# A nanobody against a VapC family toxin

The starting design is a nanobody that lays its three CDR loops and part of its framework against a largely helical surface of a type II toxin-antitoxin system VapC family toxin from Methanospirillum. All structures and binding effects here are computed predictions, not laboratory measurements.

Target sequence: MTSTSMTKSDIVFVDTSALYALFNESDMDHLSAITCMHELTQNQCSFIISNFIVDEIYTLLLTKVNRSVALKITEYLISEWVVERISYEDEQRAMSILKSSKDKSYSYTDSTSFALMERLGIKYAFAFDKHFQQYGLKVFFH

Starting nanobody: QVQLVESGGGLVQVGGSLRLSCVVSGSISGLGDMGWYRQAPGKRREMVADIFSLGETFYAGSVKGRFTISRDNAKKTSYLQMNNVKPEDTGVYYCRLQYRLSYWGQGTQVTVSS

Structure prediction before any mutation:
Amino acid sequence: MTSTSMTKSDIVFVDTSALYALFNESDMDHLSAITCMHELTQNQCSFIISNFIVDEIYTLLLTKVNRSVALKITEYLISEWVVERISYEDEQRAMSILKSSKDKSYSYTDSTSFALMERLGIKYAFAFDKHFQQYGLKVFFH
Amino acid sequence: QVQLVESGGGLVQVGGSLRLSCVVSGSISGLGDMGWYRQAPGKRREMVADIFSLGETFYAGSVKGRFTISRDNAKKTSYLQMNNVKPEDTGVYYCRLQYRLSYWGQGTQVTVSS
Repeated sequence: MTSTSMTKSDIVFVDTSALYALFNESDMDHLSAITCMHELTQNQCSFIISNFIVDEIYTLLLTKVNRSVALKITEYLISEWVVERISYEDEQRAMSILKSSKDKSYSYTDSTSFALMERLGIKYAFAFDKHFQQYGLKVFFH
Repeated sequence: QVQLVESGGGLVQVGGSLRLSCVVSGSISGLGDMGWYRQAPGKRREMVADIFSLGETFYAGSVKGRFTISRDNAKKTSYLQMNNVKPEDTGVYYCRLQYRLSYWGQGTQVTVSS
């Protein structure tokens, strides 16, 4: 009877690919991203990103859209979302992940995201690329 | 510390109108995204309308063209104008605020009678 399969208060880590889809109306995945965000919100999930994701989304919007959008969206994220700091220990773990993942093309940011999720016990990600699922995380959408 | 209080619910006849209000109170330094969700008996809570702090609005297909979300940041309030209501609009309407965390109101009942 409860909505516990995606329980109230689950924390979802949001990757750059999902943010880009959400905030670029011209992206092929825009409507899918909006739908997923609403589904997660209906299940009362909370969203978290890292300071490395903030860096990545600013640069991506700057290069693929324009400076005005990059500034507006980044200011919105840092003021209105939970932004978790990547620690020194997270970066040490991220390097270990990269070294042990010989057959994968994880970015440094991907590996810091994985490390942060491990440290915080976060099992769910909102992302549109394969890397989070390849790492063994439960990925919403696709 | 942060509270969301809905008002304006009640009984309305098919084809009628209601305006729901949600006032945000408490220690909060800014307003984030605001929205309205609803839950009918035996159904999942579903999105009705969202209005982002950046100004974009989104509507469920079933209410598009009939409902309008707006906000007054000075009053820390969101509004849902419900026009041409239908029996399927019956349910508990919850307001939502996303500012760092998600905050929800206790809900207000809307009942559409024929």

Numbering is sequential along each chain, and residues are the nanobody's unless assigned to the target. Asp33 in CDR1 hydrogen-bonds to target Tyr76. CDR2 presents Phe52, Leu54 and Phe58 to the helices, while Arg100 in CDR3 pairs its backbone with that of target Glu80. Framework residues Tyr37 and Trp104 rest on target Thr41.

Each trial alters the best design so far, called the reference, and is compared with it.

## The contacts at positions 33 and 58

Trial 1 puts tyrosine in place of Asp33 and isoleucine in place of Phe58. The aspartate bonds to and lies against target Tyr76, near the like charge of target Glu80; the phenylalanine covers target Ile34 and His38. The variant scores below the reference. No reliable pose emerges, so the cost cannot be traced to either site.

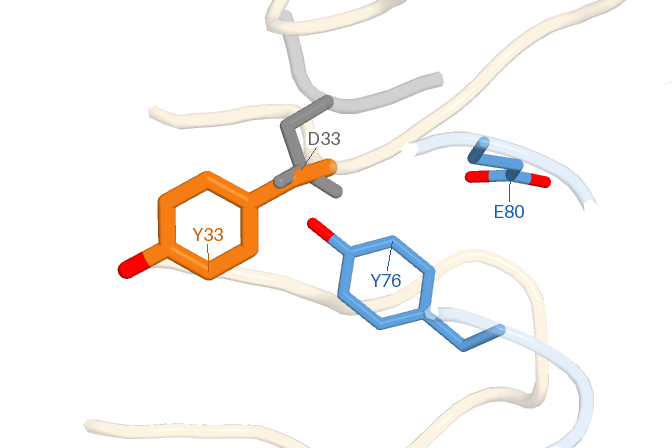
Tyrosine in place of Asp33 near target Tyr76 and Glu80, with the old side chain gray, the new one orange and target residues blue. These views use one predicted model apiece and draw its polar contacts as dashes; the text goes by what most predictions agree on, which may be fewer bonds.

Trial 2 has asparagine in place of Gly32, which grazes target Glu80, and serine in place of Asp33, the partner of target Tyr76. This pair is inferior by the score, and its placement is uncertain. Serine removes a charge repulsion, but that may not repay the loss of aspartate's contacts.

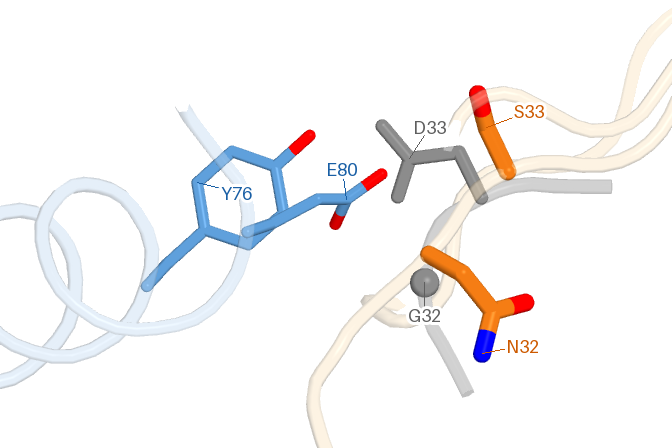
Serine in place of Asp33 and asparagine in place of Gly32, beside target Tyr76 and Glu80.

Trial 3 sets leucine in place of Phe58, over target Ile34 and His38, and tryptophan in place of Arg100, whose backbone bonds to target Glu80. It scores below the reference. Without a dependable structure, the missing ring at 58 and the added bulk at 100 both remain possible causes.

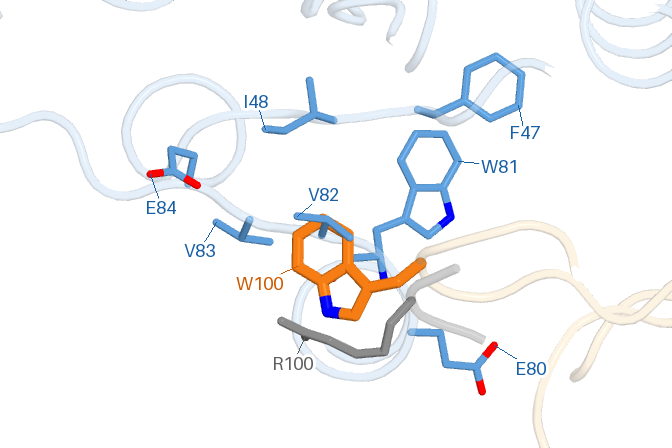
Tryptophan in place of Arg100, overlaid on the reference pose near target Phe47, Glu80, Trp81 and Val82.

Trial 4 brings leucine in place of Ile28, which has no lasting target contact, and tyrosine in place of Phe58, on target Ile34 and His38. The result is superior by the score, and both swaps enter the reference. Tyr58 keeps the same packing, Leu28 finds no steady partner, and Glu56 no longer sits near the like charge of target Glu25. Keeping the ring while adding a hydroxyl may suit this partly polar patch, though neither swap is tested alone.

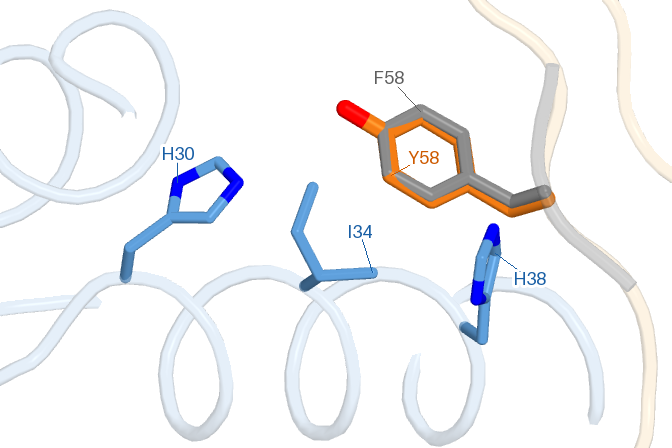
Tyrosine in place of Phe58, with target His30, Ile34 and His38.

Trial 5 combines asparagine in place of Asp33, at target Tyr76, with aspartate in place of Leu101, which brushes target Val82. It scores far below the reference and cannot be placed reliably. The amide may alter the hydrogen bonding, or the new charge may sit poorly beside valine.

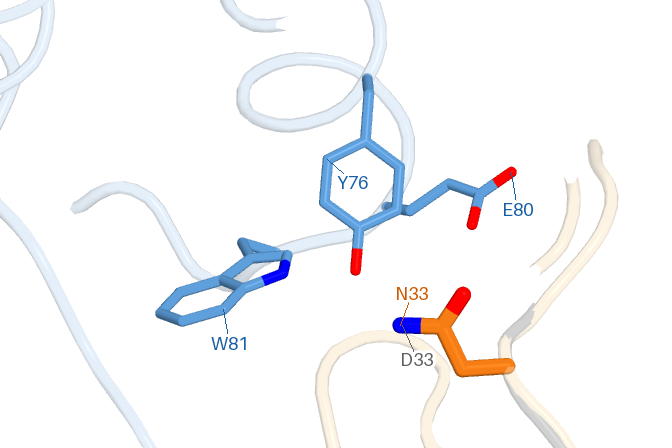
Asparagine in place of Asp33, overlaid on the reference pose with target Tyr76, Glu80 and Trp81.

Trial 6 uses serine in place of Tyr58 and leucine in place of Arg100. The tyrosine covers target Ile34 and His38. In this reference, the arginine leans on target Ser79 and hydrogen-bonds to the target backbone from Ile78 to Trp81. The variant is far inferior by the score. Its pose is unresolved, but serine has little packing surface and leucine's side chain cannot donate hydrogen bonds, so either could contribute.

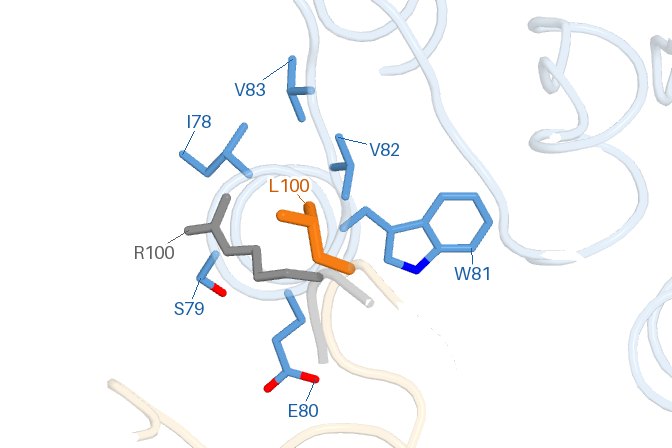
Leucine in place of Arg100, overlaid on the reference pose along target Ile78 to Val83.

Trial 7 makes a single swap, valine in place of Tyr58, facing target Ile34 and His38. The design scores far below the reference, with no trustworthy pose. A short, branched side chain probably cannot cover both residues as a flat ring does, a reading consistent with the isoleucine, leucine and serine variants.

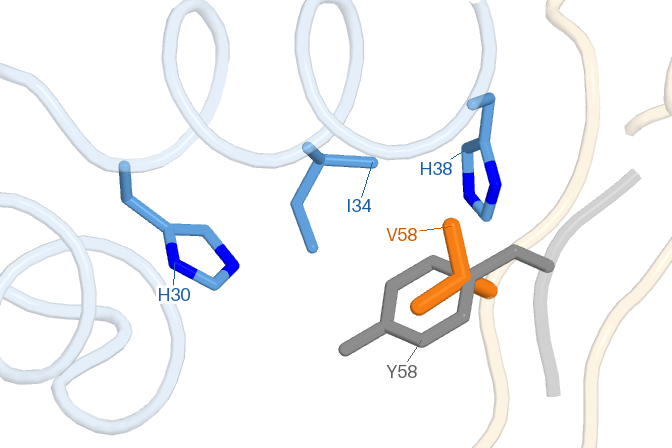
Valine in place of Tyr58, opposite target His30, Ile34 and His38.

## The loops around target Glu80

Trial 8 introduces isoleucine in place of Leu31, which skims target Glu80, and arginine in place of Gln98, which has no steady target partner. This design scores far above the reference and replaces it. Arg98 now lies against target Phe47, while Ile31 remains marginal. Arginine's long chain and flat cationic tip suit an aromatic neighbor, a plausible explanation that the paired swaps leave unproven. The gain comes even though Glu56 returns near target Glu25 and Arg44 loses a hydrogen bond to target Asn43.

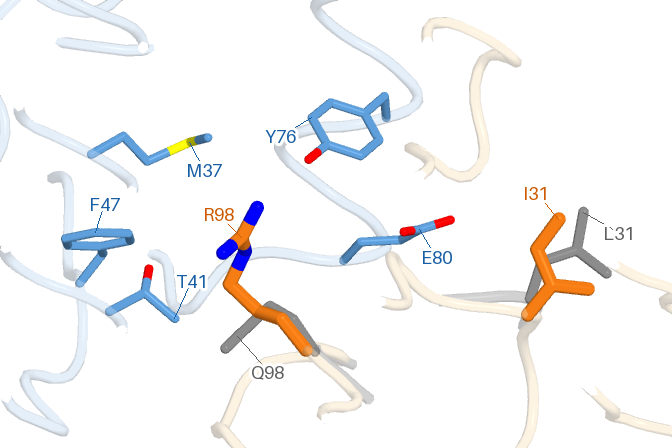
Arginine in place of Gln98 and isoleucine in place of Leu31, among target Met37, Thr41, Phe47, Tyr76 and Glu80.

Trial 9 takes serine in place of Tyr99, which rests on target Glu80, and histidine in place of Tyr103, which just reaches target Met6. By the score it is far inferior, and its binding geometry is unclear. Tyr99 has the more substantial contact, making its removal the likelier cause.

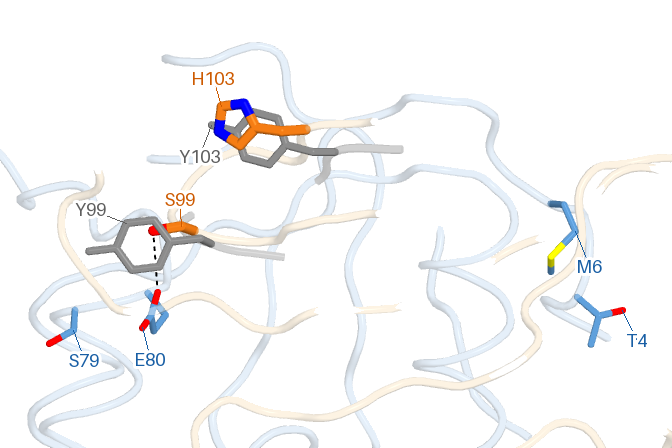
Serine in place of Tyr99 and histidine in place of Tyr103, with target Thr4, Met6, Ser79 and Glu80.

Trial 10 tests only methionine in place of Asp33, which bonds to target Tyr76 close to the negative target Glu80. It scores far below the reference and yields no settled pose. Since tyrosine, serine and asparagine also appear in lower-scoring variants, a compact carboxylate accepting the hydrogen bond seems worth more than relief from the nearby repulsion.

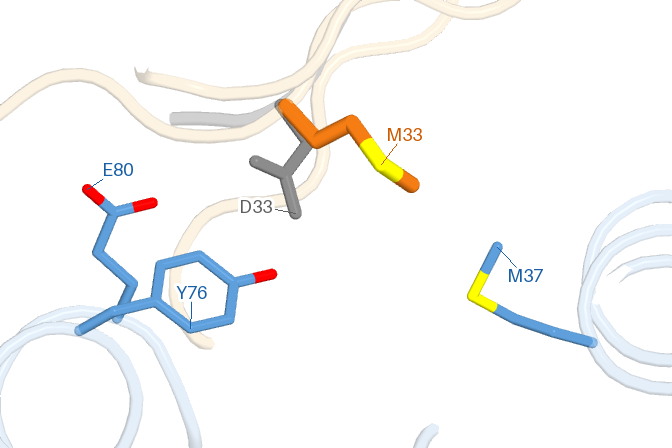
Methionine in place of Asp33, overlaid on the reference pose by target Met37, Tyr76 and Glu80.

Trial 11 pairs aspartate in place of Ser53, a hydrogen-bond partner of target Glu80, with isoleucine in place of Tyr58, on target Ile34 and His38. The pair is far inferior by the score, with uncertain placement. Setting one acid against another and removing the ring could each be costly.

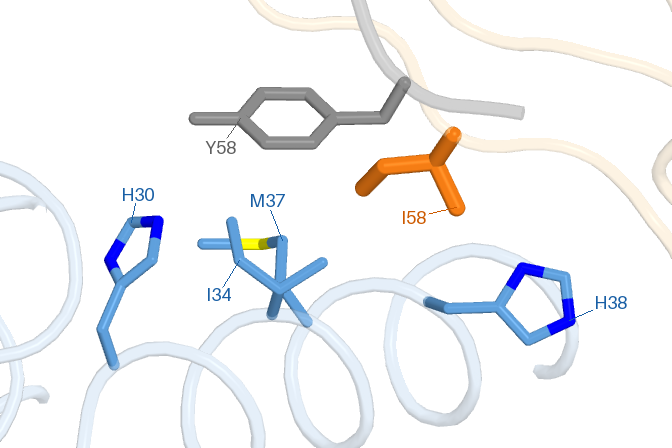
Isoleucine in place of Tyr58, near target His30, Ile34, Met37 and His38.

Trial 12 puts phenylalanine in place of Tyr58, against target Ile34 and His38, and lysine in place of Arg98, against target Phe47. The variant scores below the reference. Both new residues keep those partners, so the contacts do not explain the decline. The hydroxyl, the guanidinium group or both may add something beyond packing.

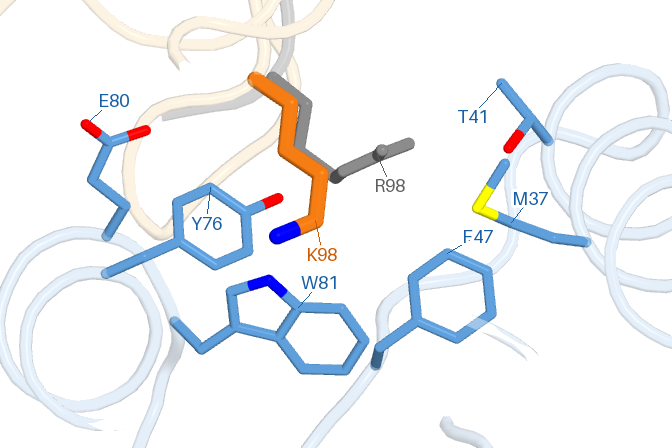
Lysine in place of Arg98, among target Met37, Thr41, Phe47 and Trp81.

## CDR2 and the helical face

Trial 13 has methionine in place of Glu56, an acid lying near target Glu25. It is superior by the score and becomes the reference. Met56 settles against target Phe23, Leu54 also gains that ring, and Phe52 gains contact with target Tyr76. Exchanging a repelling charge for a flexible nonpolar chain probably lets the loop sit more snugly.

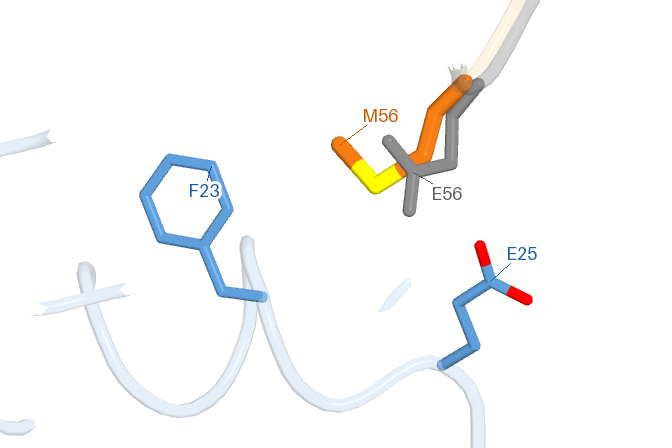
Methionine in place of Glu56, beside target Phe23 and Glu25.

Trial 14 sets tyrosine in place of Asp50, which touches and hydrogen-bonds to target His38, and glutamate in place of Leu54, which nestles among target Phe23, Lys72 and Tyr76. It scores far below the reference, without a credible pose. Tyrosine may crowd the histidine, and glutamate may be hard to bury between aromatic rings despite the nearby lysine.

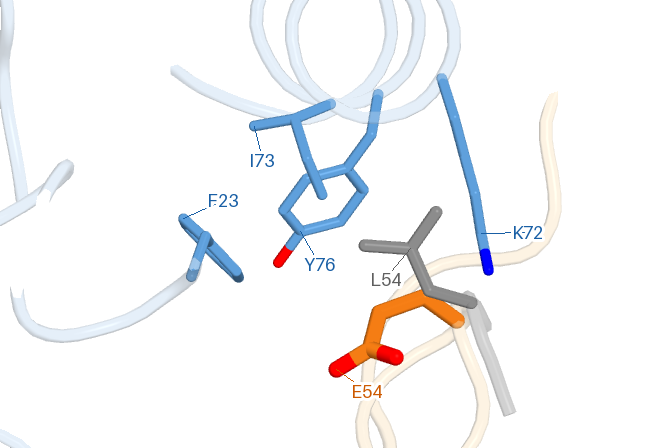
Glutamate in place of Leu54, among target Phe23, Lys72, Ile73 and Tyr76.

## The helix end at target Ser79 and Glu80

Trial 15 brings lysine in place of Gly32, in glancing contact with target Glu80, and tyrosine in place of Arg100, which lies on that glutamate and bonds to the target backbone at Ser79 and Glu80. This variant is far inferior by the score. Its pose is doubtful, and any attraction from the lysine may be outweighed by losing arginine's bonding or glycine's flexibility.

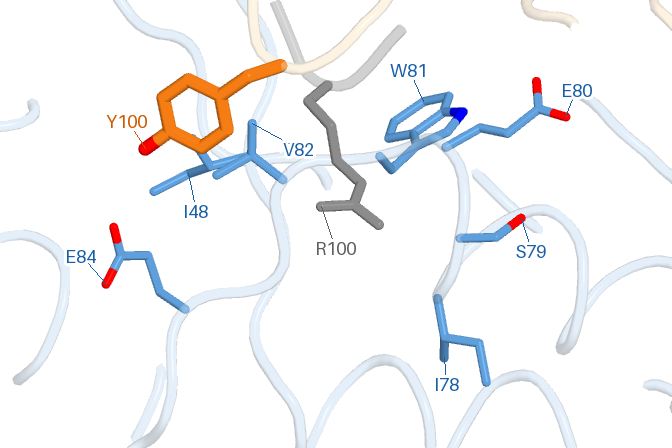
Tyrosine in place of Arg100, overlaid on the reference pose along target Ile78 to Val82.

Trial 16 joins tyrosine in place of Arg100, at the same stretch of target backbone, with tyrosine in place of Leu101, at the fringe of target Val82. It scores far below the reference and has no dependable pose. Every replacement of Arg100 accompanies a decline, suggesting that its side chain matters, although none is made alone.

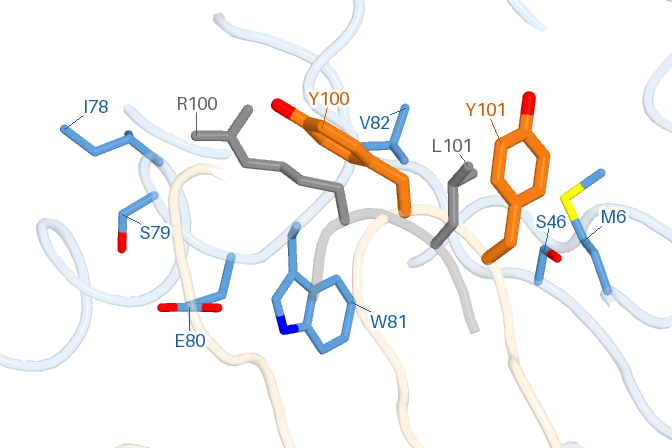
Tyrosines in place of Arg100 and Leu101, near target Met6, Ser46 and Ile78 to Val82.

## Position 52 and target Met37

Trial 17 uses arginine in place of Gly32, which scarcely meets target Glu80, and leucine in place of Phe52, which presses on target Phe23, Met37 and Tyr76. The design is far inferior by the score. Arg32 forms a salt bridge with target Glu80 and a hydrogen bond to target Ser79, but Leu52 hardly reaches the ring's former partners. Asp50 also loses its bond to target His38, and Tyr37 and Met47 lose their hold on target Gln42. The new polar contacts apparently cannot offset a loosened center.

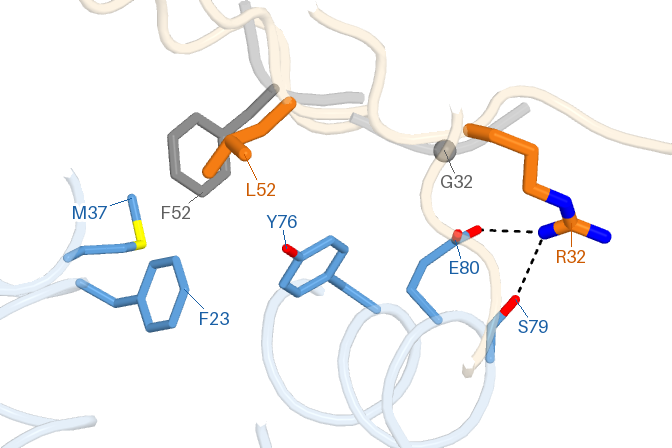
Leucine in place of Phe52 and arginine in place of Gly32, with target Phe23, Met37, Tyr76, Ser79 and Glu80.

Trial 18 puts serine in place of Phe52, on target Phe23, Met37 and Tyr76, and asparagine in place of Tyr99, on target Glu80. It scores far below the reference. No firm pose is found, but these smaller polar residues probably leave too much surface uncovered.

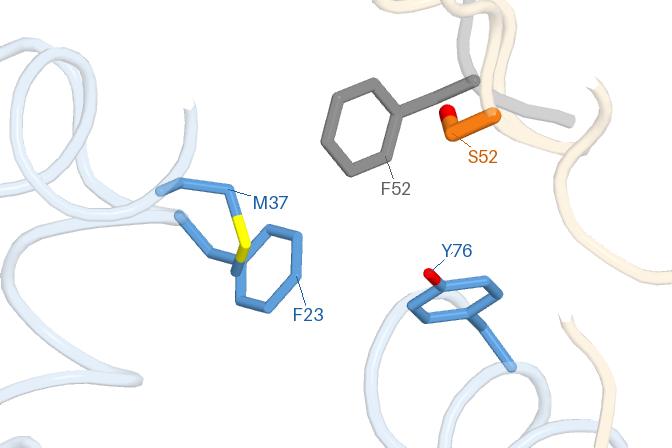
Serine in place of Phe52, facing target Phe23, Met37 and Tyr76.

## The interface as a whole

The best design overall comes from trial 13: QVQLVESGGGLVQVGGSLRLSCVVSGSLSGIGDMGWYRQAPGKRREMVADIFSLGMTYYAGSVKGRFTISRDNAKKTSYLQMNNVKPEDTGVYYCRLRYRLSYWGQGTQVTVSS

It carries Leu28, Ile31, Met56, Tyr58 and Arg98, and scores far above the start. Its interface is confidently predicted and includes a hydrogen bond from Tyr58 to target His30.

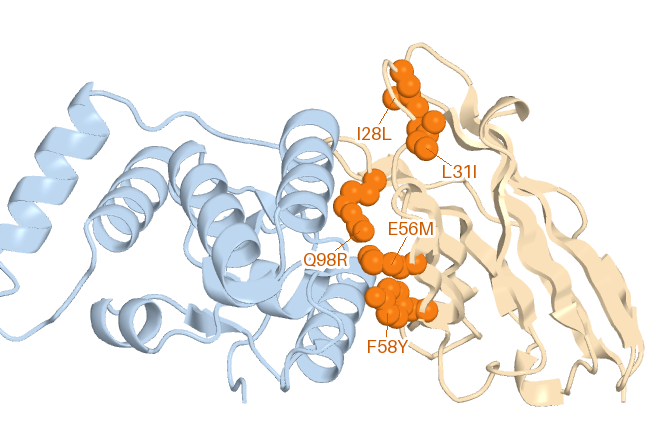
The final complex, with the target pale blue, the nanobody pale orange and side chains that differ from the start as orange spheres.

The predictions favor an aromatic and nonpolar CDR2 surface: Phe52, Leu54 and Met56 around target Phe23, and a ring at 58, probably best as tyrosine, over target Ile34 and His38. Small polar residues complement it, most clearly Asp33 at target Tyr76, with Asp50 at target His38 and Ser53 at target Glu80. In CDR3, on the evidence of paired swaps, they favor Arg98 against target Phe47, Tyr99 on target Glu80 and Arg100 along the neighboring target backbone. The framework contacts near target Thr41 persist but are untested.

For predicted binding, the changes to avoid are shrinking the contacting rings, placing acids at 53, 54 or 56, and giving up Asp33 or Arg100, even when the variant removes a repulsion or offers a new charge pair.